Reading a nanobody interface with a tail assembly chaperone

The target is a tail assembly chaperone, possibly just one domain of it: MEAIKLDIDTAVKLINDAIEERGEDYVYPKEPGRDCLYVHTDSVWDPDEEEYVYSEGTTPGCLVGLAFAKAGVPLEEFAPFEGSDAEALIDGFEAKGIVTDVDPKVKNLLYRAQFLQDSGSSWGQARKAAYAESLGCNPDGTMIDGN

The starting binder is a nanobody (VHH) of 126 residues: QVQLQESGGGLVQAGGSLRLSCAASGNIDSINVFGWYRQAPGKERELVASILYTFMRNYADSVKGRFTISRDNAKNTVYLQMNSLKPEDTAVYYCAAGEADGDYTPGTRESEYDYWGQGTQVTVSS

The two are predicted to dock like this:
Amino acid sequence: MEAIKLDIDTAVKLINDAIEERGEDYVYPKEPGRDCLYVHTDSVWDPDEEEYVYSEGTTPGCLVGLAFAKAGVPLEEFAPFEGSDAEALIDGFEAKGIVTDVDPKVKNLLYRAQFLQDSGSSWGQARKAAYAESLGCNPDGTMIDGN
Amino acid sequence: QVQLQESGGGLVQAGGSLRLSCAASGNIDSINVFGWYRQAPGKERELVASILYTFMRNYADSVKGRFTISRDNAKNTVYLQMNSLKPEDTAVYYCAAGEADGDYTPGTRESEYDYWGQGTQVTVSS
């Protein structure tokens, strides 16, 4: 795949598209205190073999996982970064040539959205706060007046 | 090294609509902010709207809800959709482009804009 230029326009498009898919009121289901999963995988117990049979990631999971999956990042690329925050994921993707031209505001934006999702906010609420804090704008892109 | 060409101005009756376009050409790699300014006779030039990248937008209070700025990256063209026009909107409209410096409200200071178009007249009759 061609590297994704990770500028502000790209990041907001990916976040908005992910939220459009799952809805603004979507709350990512996870145990309290645990990190989100970028990709959800399944395992099944085989009673005849008495062992787990694992499948690799089958679906994008959390907001950041779905956003990059919709951008065309193969699901197997997330595995090394499960348990890491979005900033570490982006740094790893950059080192592997998956993303390029990473805007520092985008790293902060995705980190904040992930943090708020993991704290129990709906994706719409997480976007609103992350856009305000990292970009200074409302979800529709209009800038928040500083006065 | 950046050239801006406005189009779409003209005469319109109050309540009507116009769409201004600003085509950018030249070395635009460092350009991240575009703005529309206007100047009525005897008045100072004022910011109408600005757009940082293609997403983050700012509007003067007098045009909020009536005007929409947008940018088409593929065409390097910025638009100003002007709805519900009033005689007070009569002015020469200028497209401007530059590099926002990361200030509190980027795109709102004239010093951020290094390149300016020739202007297009908008006249709103009552």

The site combines helical residues of the target, including Ile8, Asp9, Val12, Tyr131 and Leu135, with a loop running from Cys137 to Asn147. The starting nanobody meets it mainly through CDR2, while CDR3 adds contacts to target Met143 and the framework lies near target Asp145. Numbering is sequential along each chain and follows no antibody scheme. All structures and binding effects here are inferred by computation, not observed. Each candidate is made from and compared with the baseline, meaning the best design up to that point.

The first candidate changes the binder's tyrosine 104 to isoleucine. Tyr104 is in CDR3 and has no consistent contact with the target in the starting design. The candidate ranks about level with the baseline, so tyrosine stays. Isoleucine makes no lasting contact either, which suggests that in this design neither side chain has much to contribute.

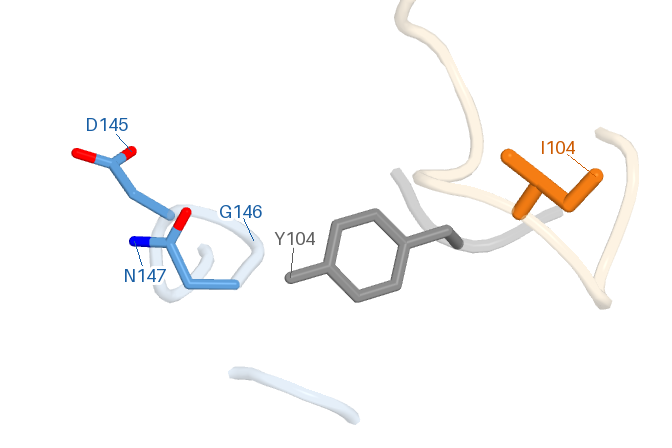
Tyrosine 104 to isoleucine near target Asp145, Gly146 and Asn147, with the old side chain in gray, the new one in orange and target residues in blue. Each close-up shows one of several predicted models, with close polar atoms joined by dashes; the text follows the consensus of the predictions, so the two can differ.

Next is phenylalanine 55 to isoleucine, in CDR2. The binder's Phe55 rests against target Val12, Tyr131, Cys137, Asp140 and Gly141, touching both the helices and the loop. This candidate comes out far behind in the prediction and is dropped. It cannot be placed on the target with confidence, so there are no new contacts to read. Both side chains are hydrophobic, so the likely issue is shape: a short, branched group cannot cover the same surface as a broad, flat ring.

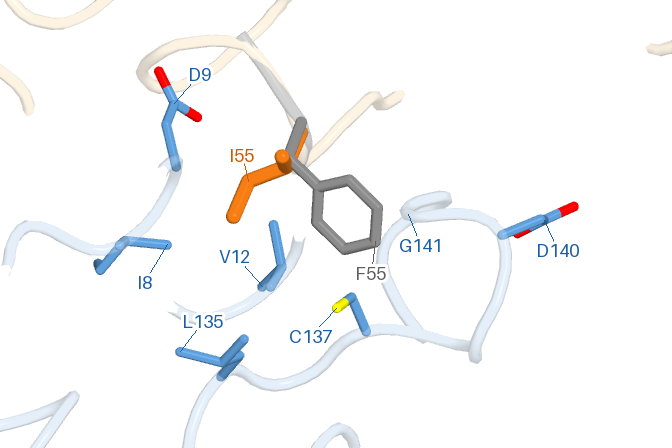
Phenylalanine 55 to isoleucine, laid onto the earlier pose, among target Ile8, Asp9, Val12, Leu135, Cys137, Asp140 and Gly141.

Another CDR2 substitution takes asparagine 58, which lies against target Met143, to tryptophan. It ranks higher and becomes the baseline. Trp58 itself only grazes target Met143 and Asp145. Elsewhere, the backbone of binder Phe55 gains a hydrogen bond to target Asp9, and binder Met56 loses its contact with target Ile8. The larger side chain may shift how CDR2 sits, but its own contacts do not explain the gain.

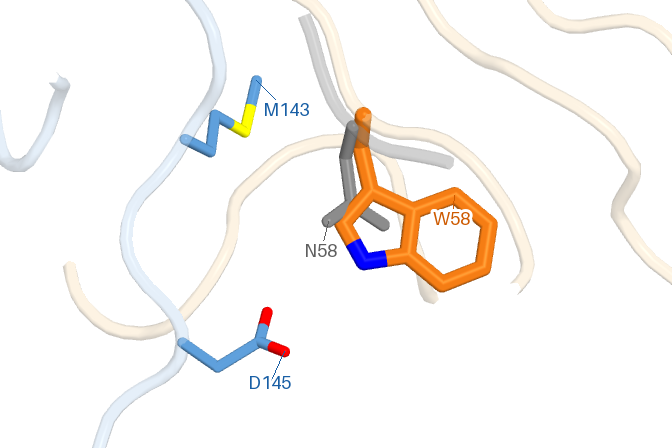
Asparagine 58 to tryptophan beside target Met143 and Asp145.

With Trp58 in place, a candidate changes arginine 109 to serine at a CDR3 position that does not reliably touch the target. The ranking is essentially unchanged, and arginine is kept. Serine also stays clear of the target, so the charge and length of this side chain seem to matter little. A hydrogen bond appears between binder Trp58 and target Asp145, without a discernible benefit.

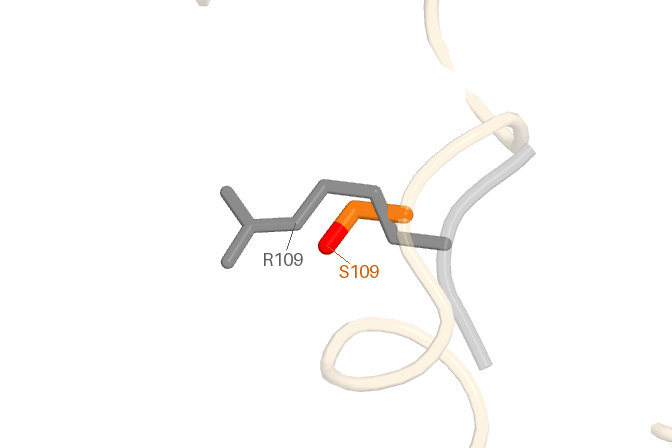
Arginine 109 to serine, with no target residue close enough to be drawn.

The following candidate pairs tyrosine 53 to asparagine in CDR2 with proline 106 to methionine in CDR3. In the baseline, Tyr53 leans on target Ile8 and Pro106 on target Met143. The pair ranks lower, and neither substitution is kept. Met106 still reaches Met143, whereas Asn53 loses Ile8 and only brushes target Asp9. Giving up a hydrophobic contact is a plausible cause, but removing proline could also loosen CDR3, and the two effects cannot be separated.

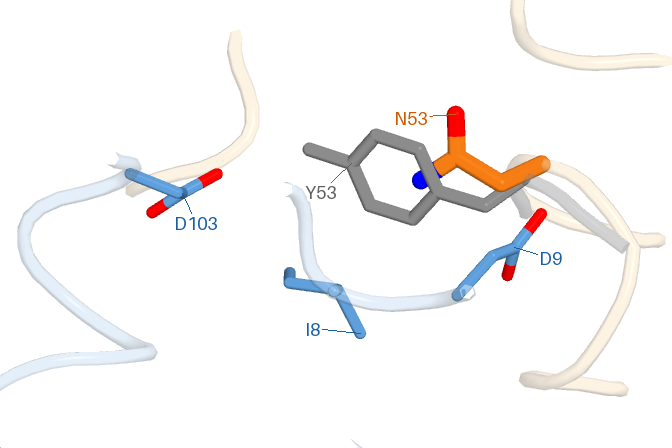
Tyrosine 53 to asparagine near target Ile8, Asp9 and Asp103.

Arginine 57 to histidine is then combined with threonine 105 to leucine. Arg57, in CDR2, hydrogen bonds to the backbone of target Asp140, and its own backbone pairs with that of target Gly141 and Met143. Thr105, in CDR3, is by now only lightly in touch with target Met143 and Asp145. The candidate comes out ahead in the prediction, and both substitutions join Trp58 in the baseline.

His57 keeps those hydrogen bonds and also settles against target Gly141 and Thr142, while Leu105 makes a fuller contact with Asp145. A compact ring may fit this stretch of loop more closely than a long, flexible arginine, and leucine offers more nonpolar surface than threonine. Either substitution, or both, could account for the gain.

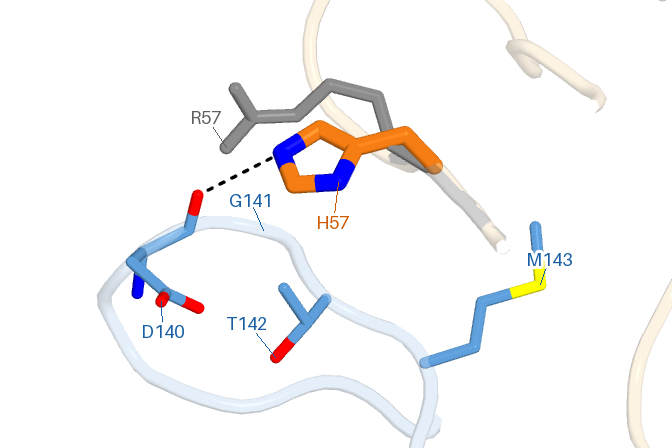
Arginine 57 to histidine along target Asp140, Gly141, Thr142 and Met143.

The next candidate carries phenylalanine 55 to serine and histidine 57 to lysine. Phe55 spans the patch formed by target Val12, Tyr131, Cys137, Asp140 and Gly141, with its backbone bonded to Asp9, and His57 follows the target loop from Asp140 to Met143. The result ranks far lower and is discarded. No reliable binding arrangement emerges. Since isoleucine at 55 had a similar effect alone, losing the phenyl ring may be explanation enough, and little can be concluded about lysine at 57.

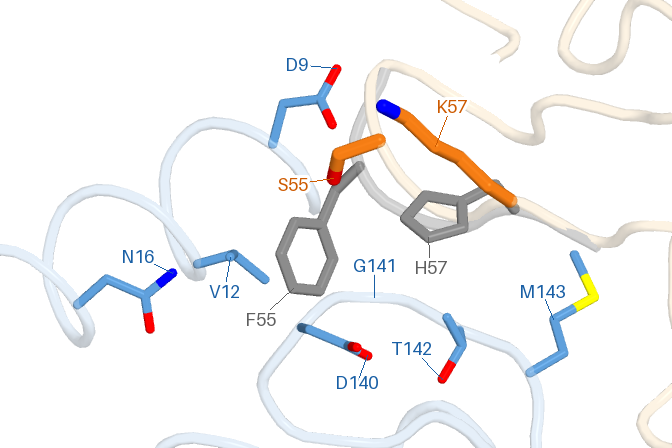
Phenylalanine 55 to serine and histidine 57 to lysine, laid onto the earlier pose, near target Asp9, Val12, Asn16 and Asp140 through Met143.

Back in CDR3, leucine 105 to tyrosine replaces the side chain resting on target Asp145. The prediction puts this candidate far behind, so leucine remains. Tyr105 touches target Ile144 as well as Asp145, and even hydrogen bonds to the latter. Those contacts do not account for the loss. One possibility is that accommodating the large ring disturbs the way CDR3 meets the target loop.

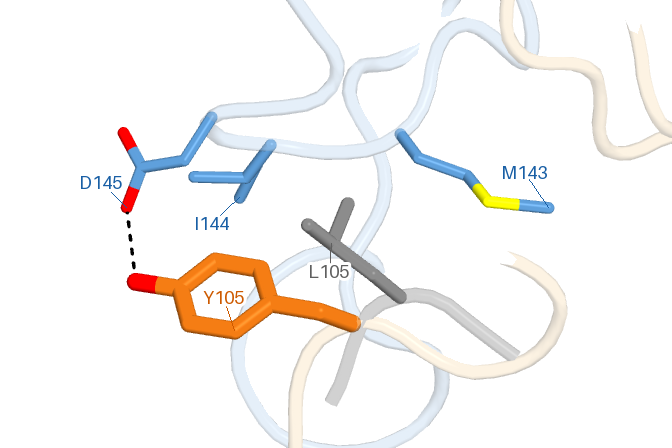
Leucine 105 to tyrosine beside target Met143, Ile144 and Asp145.

Leucine 105 to phenylalanine alters the same contact with target Asp145, using a ring without a hydroxyl. It too ranks far lower and is not kept. Phe105 lies against target Ile144, Asp145 and Gly146. With both aromatic residues faring badly, the bulk or rigidity of the ring is a likelier cause than tyrosine's hydroxyl. Touching more of the target does not necessarily improve predicted binding.

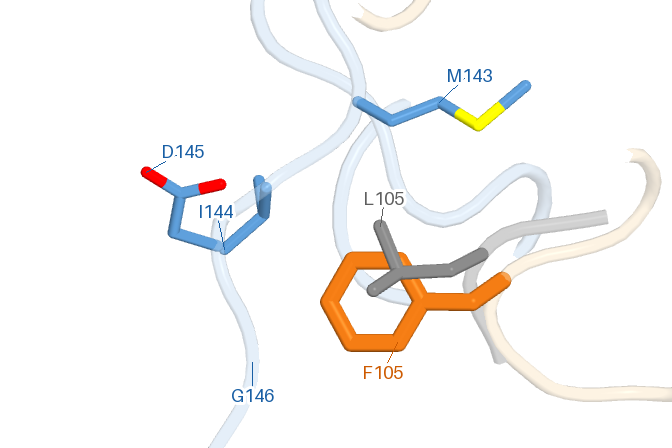
Leucine 105 to phenylalanine beside target Met143, Ile144, Asp145 and Gly146.

A further candidate combines tyrosine 104 to phenylalanine with leucine 105 to phenylalanine. Leu105 sits against target Asp145. Tyr104, which had no regular partner in the starting design, now touches Asp145 and hydrogen bonds both to it and to the backbone of target Gly146. This pair falls far behind the baseline, which stands. Phe105 contacts Asp145 and Gly146, while Phe104 no longer engages the target consistently. Losing the hydroxyl's capacity to hydrogen bond could hurt, but Phe105 alone already causes a large drop, so the cost at 104 is unknown.

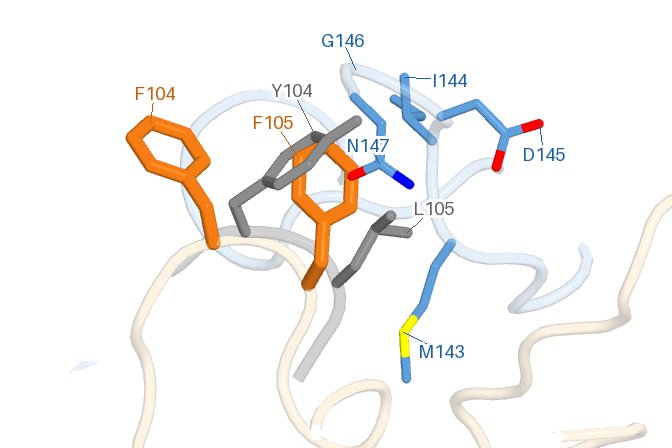
Tyrosine 104 and leucine 105, each changed to phenylalanine, near target Met143 through Asn147.

In CDR2, methionine 56 to leucine changes a side chain nestled against target Leu135, Cys137 and Met143. The two designs rank about the same, and methionine is retained. Leu56 reaches the same target residues. This nonpolar patch appears to accept either hydrophobic side chain of roughly this size, with no particular need for sulfur.

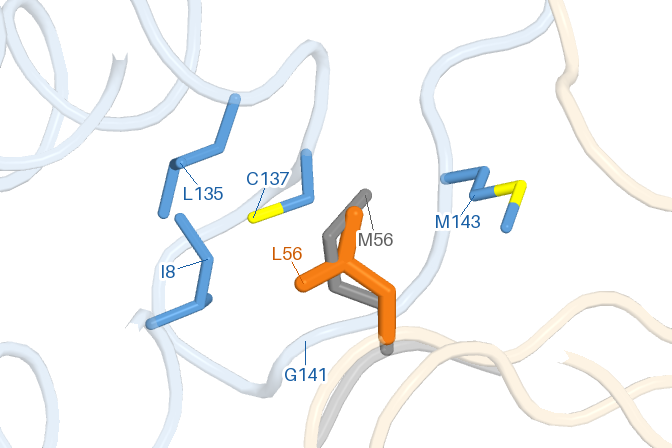
Methionine 56 to leucine among target Ile8, Leu135, Cys137, Gly141 and Met143.

Leucine 52 to glutamate and threonine 54 to isoleucine come together, both in CDR2. In the baseline, Leu52 touches target Met143, while Thr54 sits against target Asp9 and hydrogen bonds to it through both backbone and side chain. The candidate ranks far lower and is set aside. Glu52 loses Met143 and makes only a glancing contact with target Lys105. Ile54 stays against Asp9 and keeps the backbone bond, but has no hydroxyl to supply the other. Putting a charge in place of a nonpolar contact and taking a partner away from a carboxylate could each be costly, and their shares are unresolved.

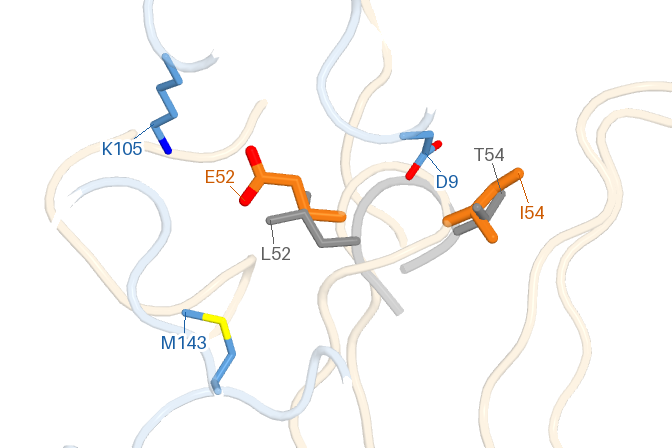
Leucine 52 to glutamate and threonine 54 to isoleucine near target Asp9, Lys105 and Met143.

Another pairing is tyrosine 53 to asparagine with phenylalanine 55 to arginine. Tyr53 covers target Ile8, and Phe55 bridges from target Val12 and Tyr131 to the loop at Cys137, Asp140 and Gly141. The candidate comes out far behind in the prediction, leaving the baseline as it is. Its position on the target is too uncertain to assign contacts. Arginine might seem suited to the nearby aspartates, but a flexible, charged chain is probably a poor stand-in for the ring. Asn53 also appeared in an earlier lower-ranked pair and may contribute.

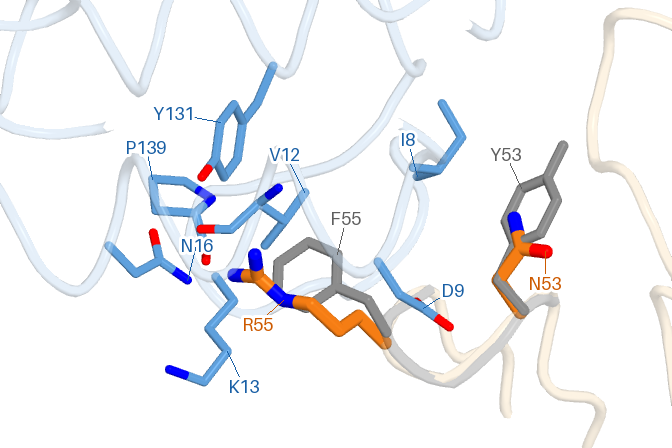
Tyrosine 53 to asparagine and phenylalanine 55 to arginine, laid onto the earlier pose, near target Ile8, Asp9, Val12, Tyr131 and Pro139.

Histidine 57 to arginine, together with leucine 105 to glycine, alters the residue lying along target Asp140 to Met143 and the one resting on target Asp145. This candidate ranks lower, so His57 and Leu105 stay. Arg57 preserves the hydrogen bonds but loses the close fit against Gly141 and Thr142, and Gly105 has no lasting contact. Binder Met56 regains target Ile8, evidently without making up the difference. The result supports the value of the His57 and Leu105 pair, though it again leaves open which matters more.

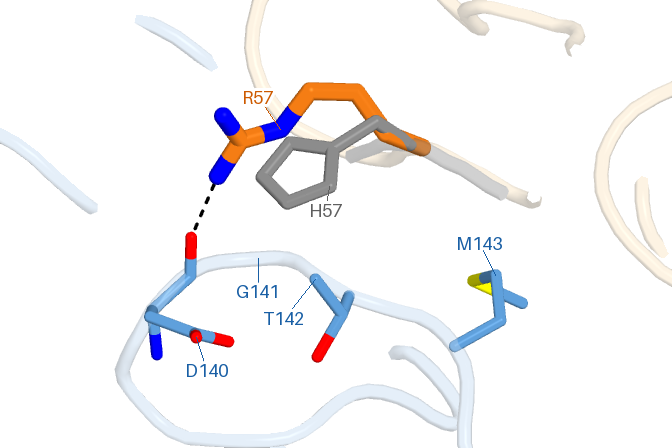
Histidine 57 to arginine along target Asp140, Gly141, Thr142 and Met143.

Threonine 54 to aspartate changes the CDR2 residue whose hydroxyl and backbone both bond to target Asp9. The prediction places it behind the baseline, and threonine is kept. Asp54 remains against Asp9 and holds the backbone bond, but loses the side-chain bond and brings two negative charges close together. Repulsion is a likely contributor, and the missing hydroxyl is something it shares with the earlier isoleucine variant.

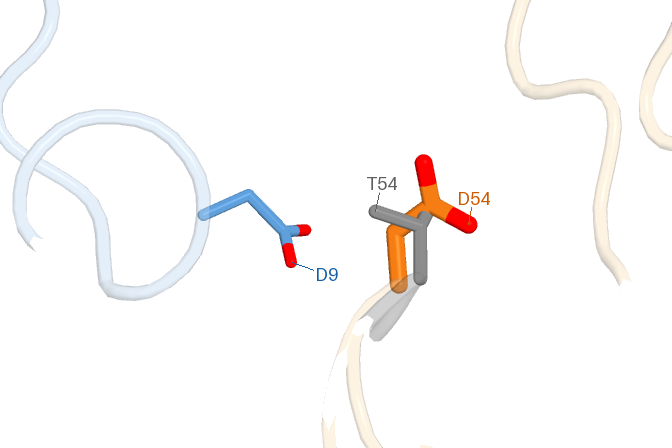
Threonine 54 to aspartate next to target Asp9.

The best design overall carries arginine 57 to histidine, asparagine 58 to tryptophan and threonine 105 to leucine. It ranks far higher than the start, and its predicted interface is moderately confident. Its sequence is: QVQLQESGGGLVQAGGSLRLSCAASGNIDSINVFGWYRQAPGKERELVASILYTFMHWYADSVKGRFTISRDNAKNTVYLQMNSLKPEDTAVYYCAAGEADGDYLPGTRESEYDYWGQGTQVTVSS

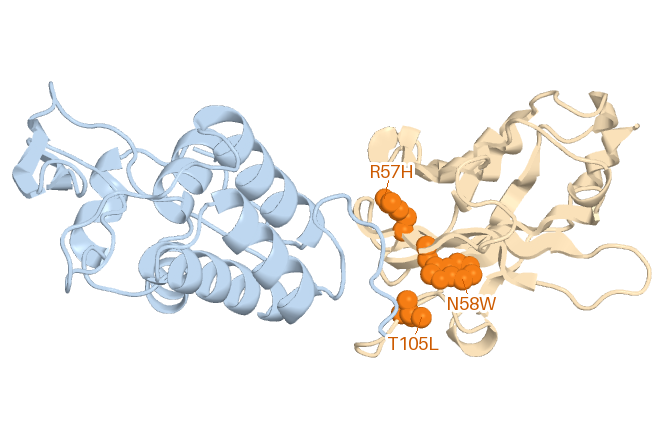
The whole final complex, with the target in pale blue, the binder in pale orange and side chains that differ from the start as orange spheres.

For this target, the predictions favor a binder anchored by CDR2. The clearest preference is for phenylalanine at binder position 55, between the target's helices and loop, since every candidate replacing it ranks far lower. Position 54 suits threonine, whose hydroxyl can bond to target Asp9, and position 56 takes methionine or leucine against target Leu135, Cys137 and Met143. Position 57 pairs with the target loop's backbone, and histidine adds a close fit there. Tryptophan is favored over asparagine at 58, although it has no clear contact in the final model. Leu52 and Pro106 on target Met143, and Tyr53 on target Ile8, are sensible to keep, though they were changed only in pairs.

In CDR3, the predictions favor a medium aliphatic side chain such as leucine at 105, alongside a Tyr104 that can hydrogen bond to target Asp145 and Gly146, while position 109 appears tolerant. They argue against a negative charge facing target Asp9, against small, branched or charged replacements for Phe55, and against tyrosine or phenylalanine at 105, even where the ring reaches more of the target.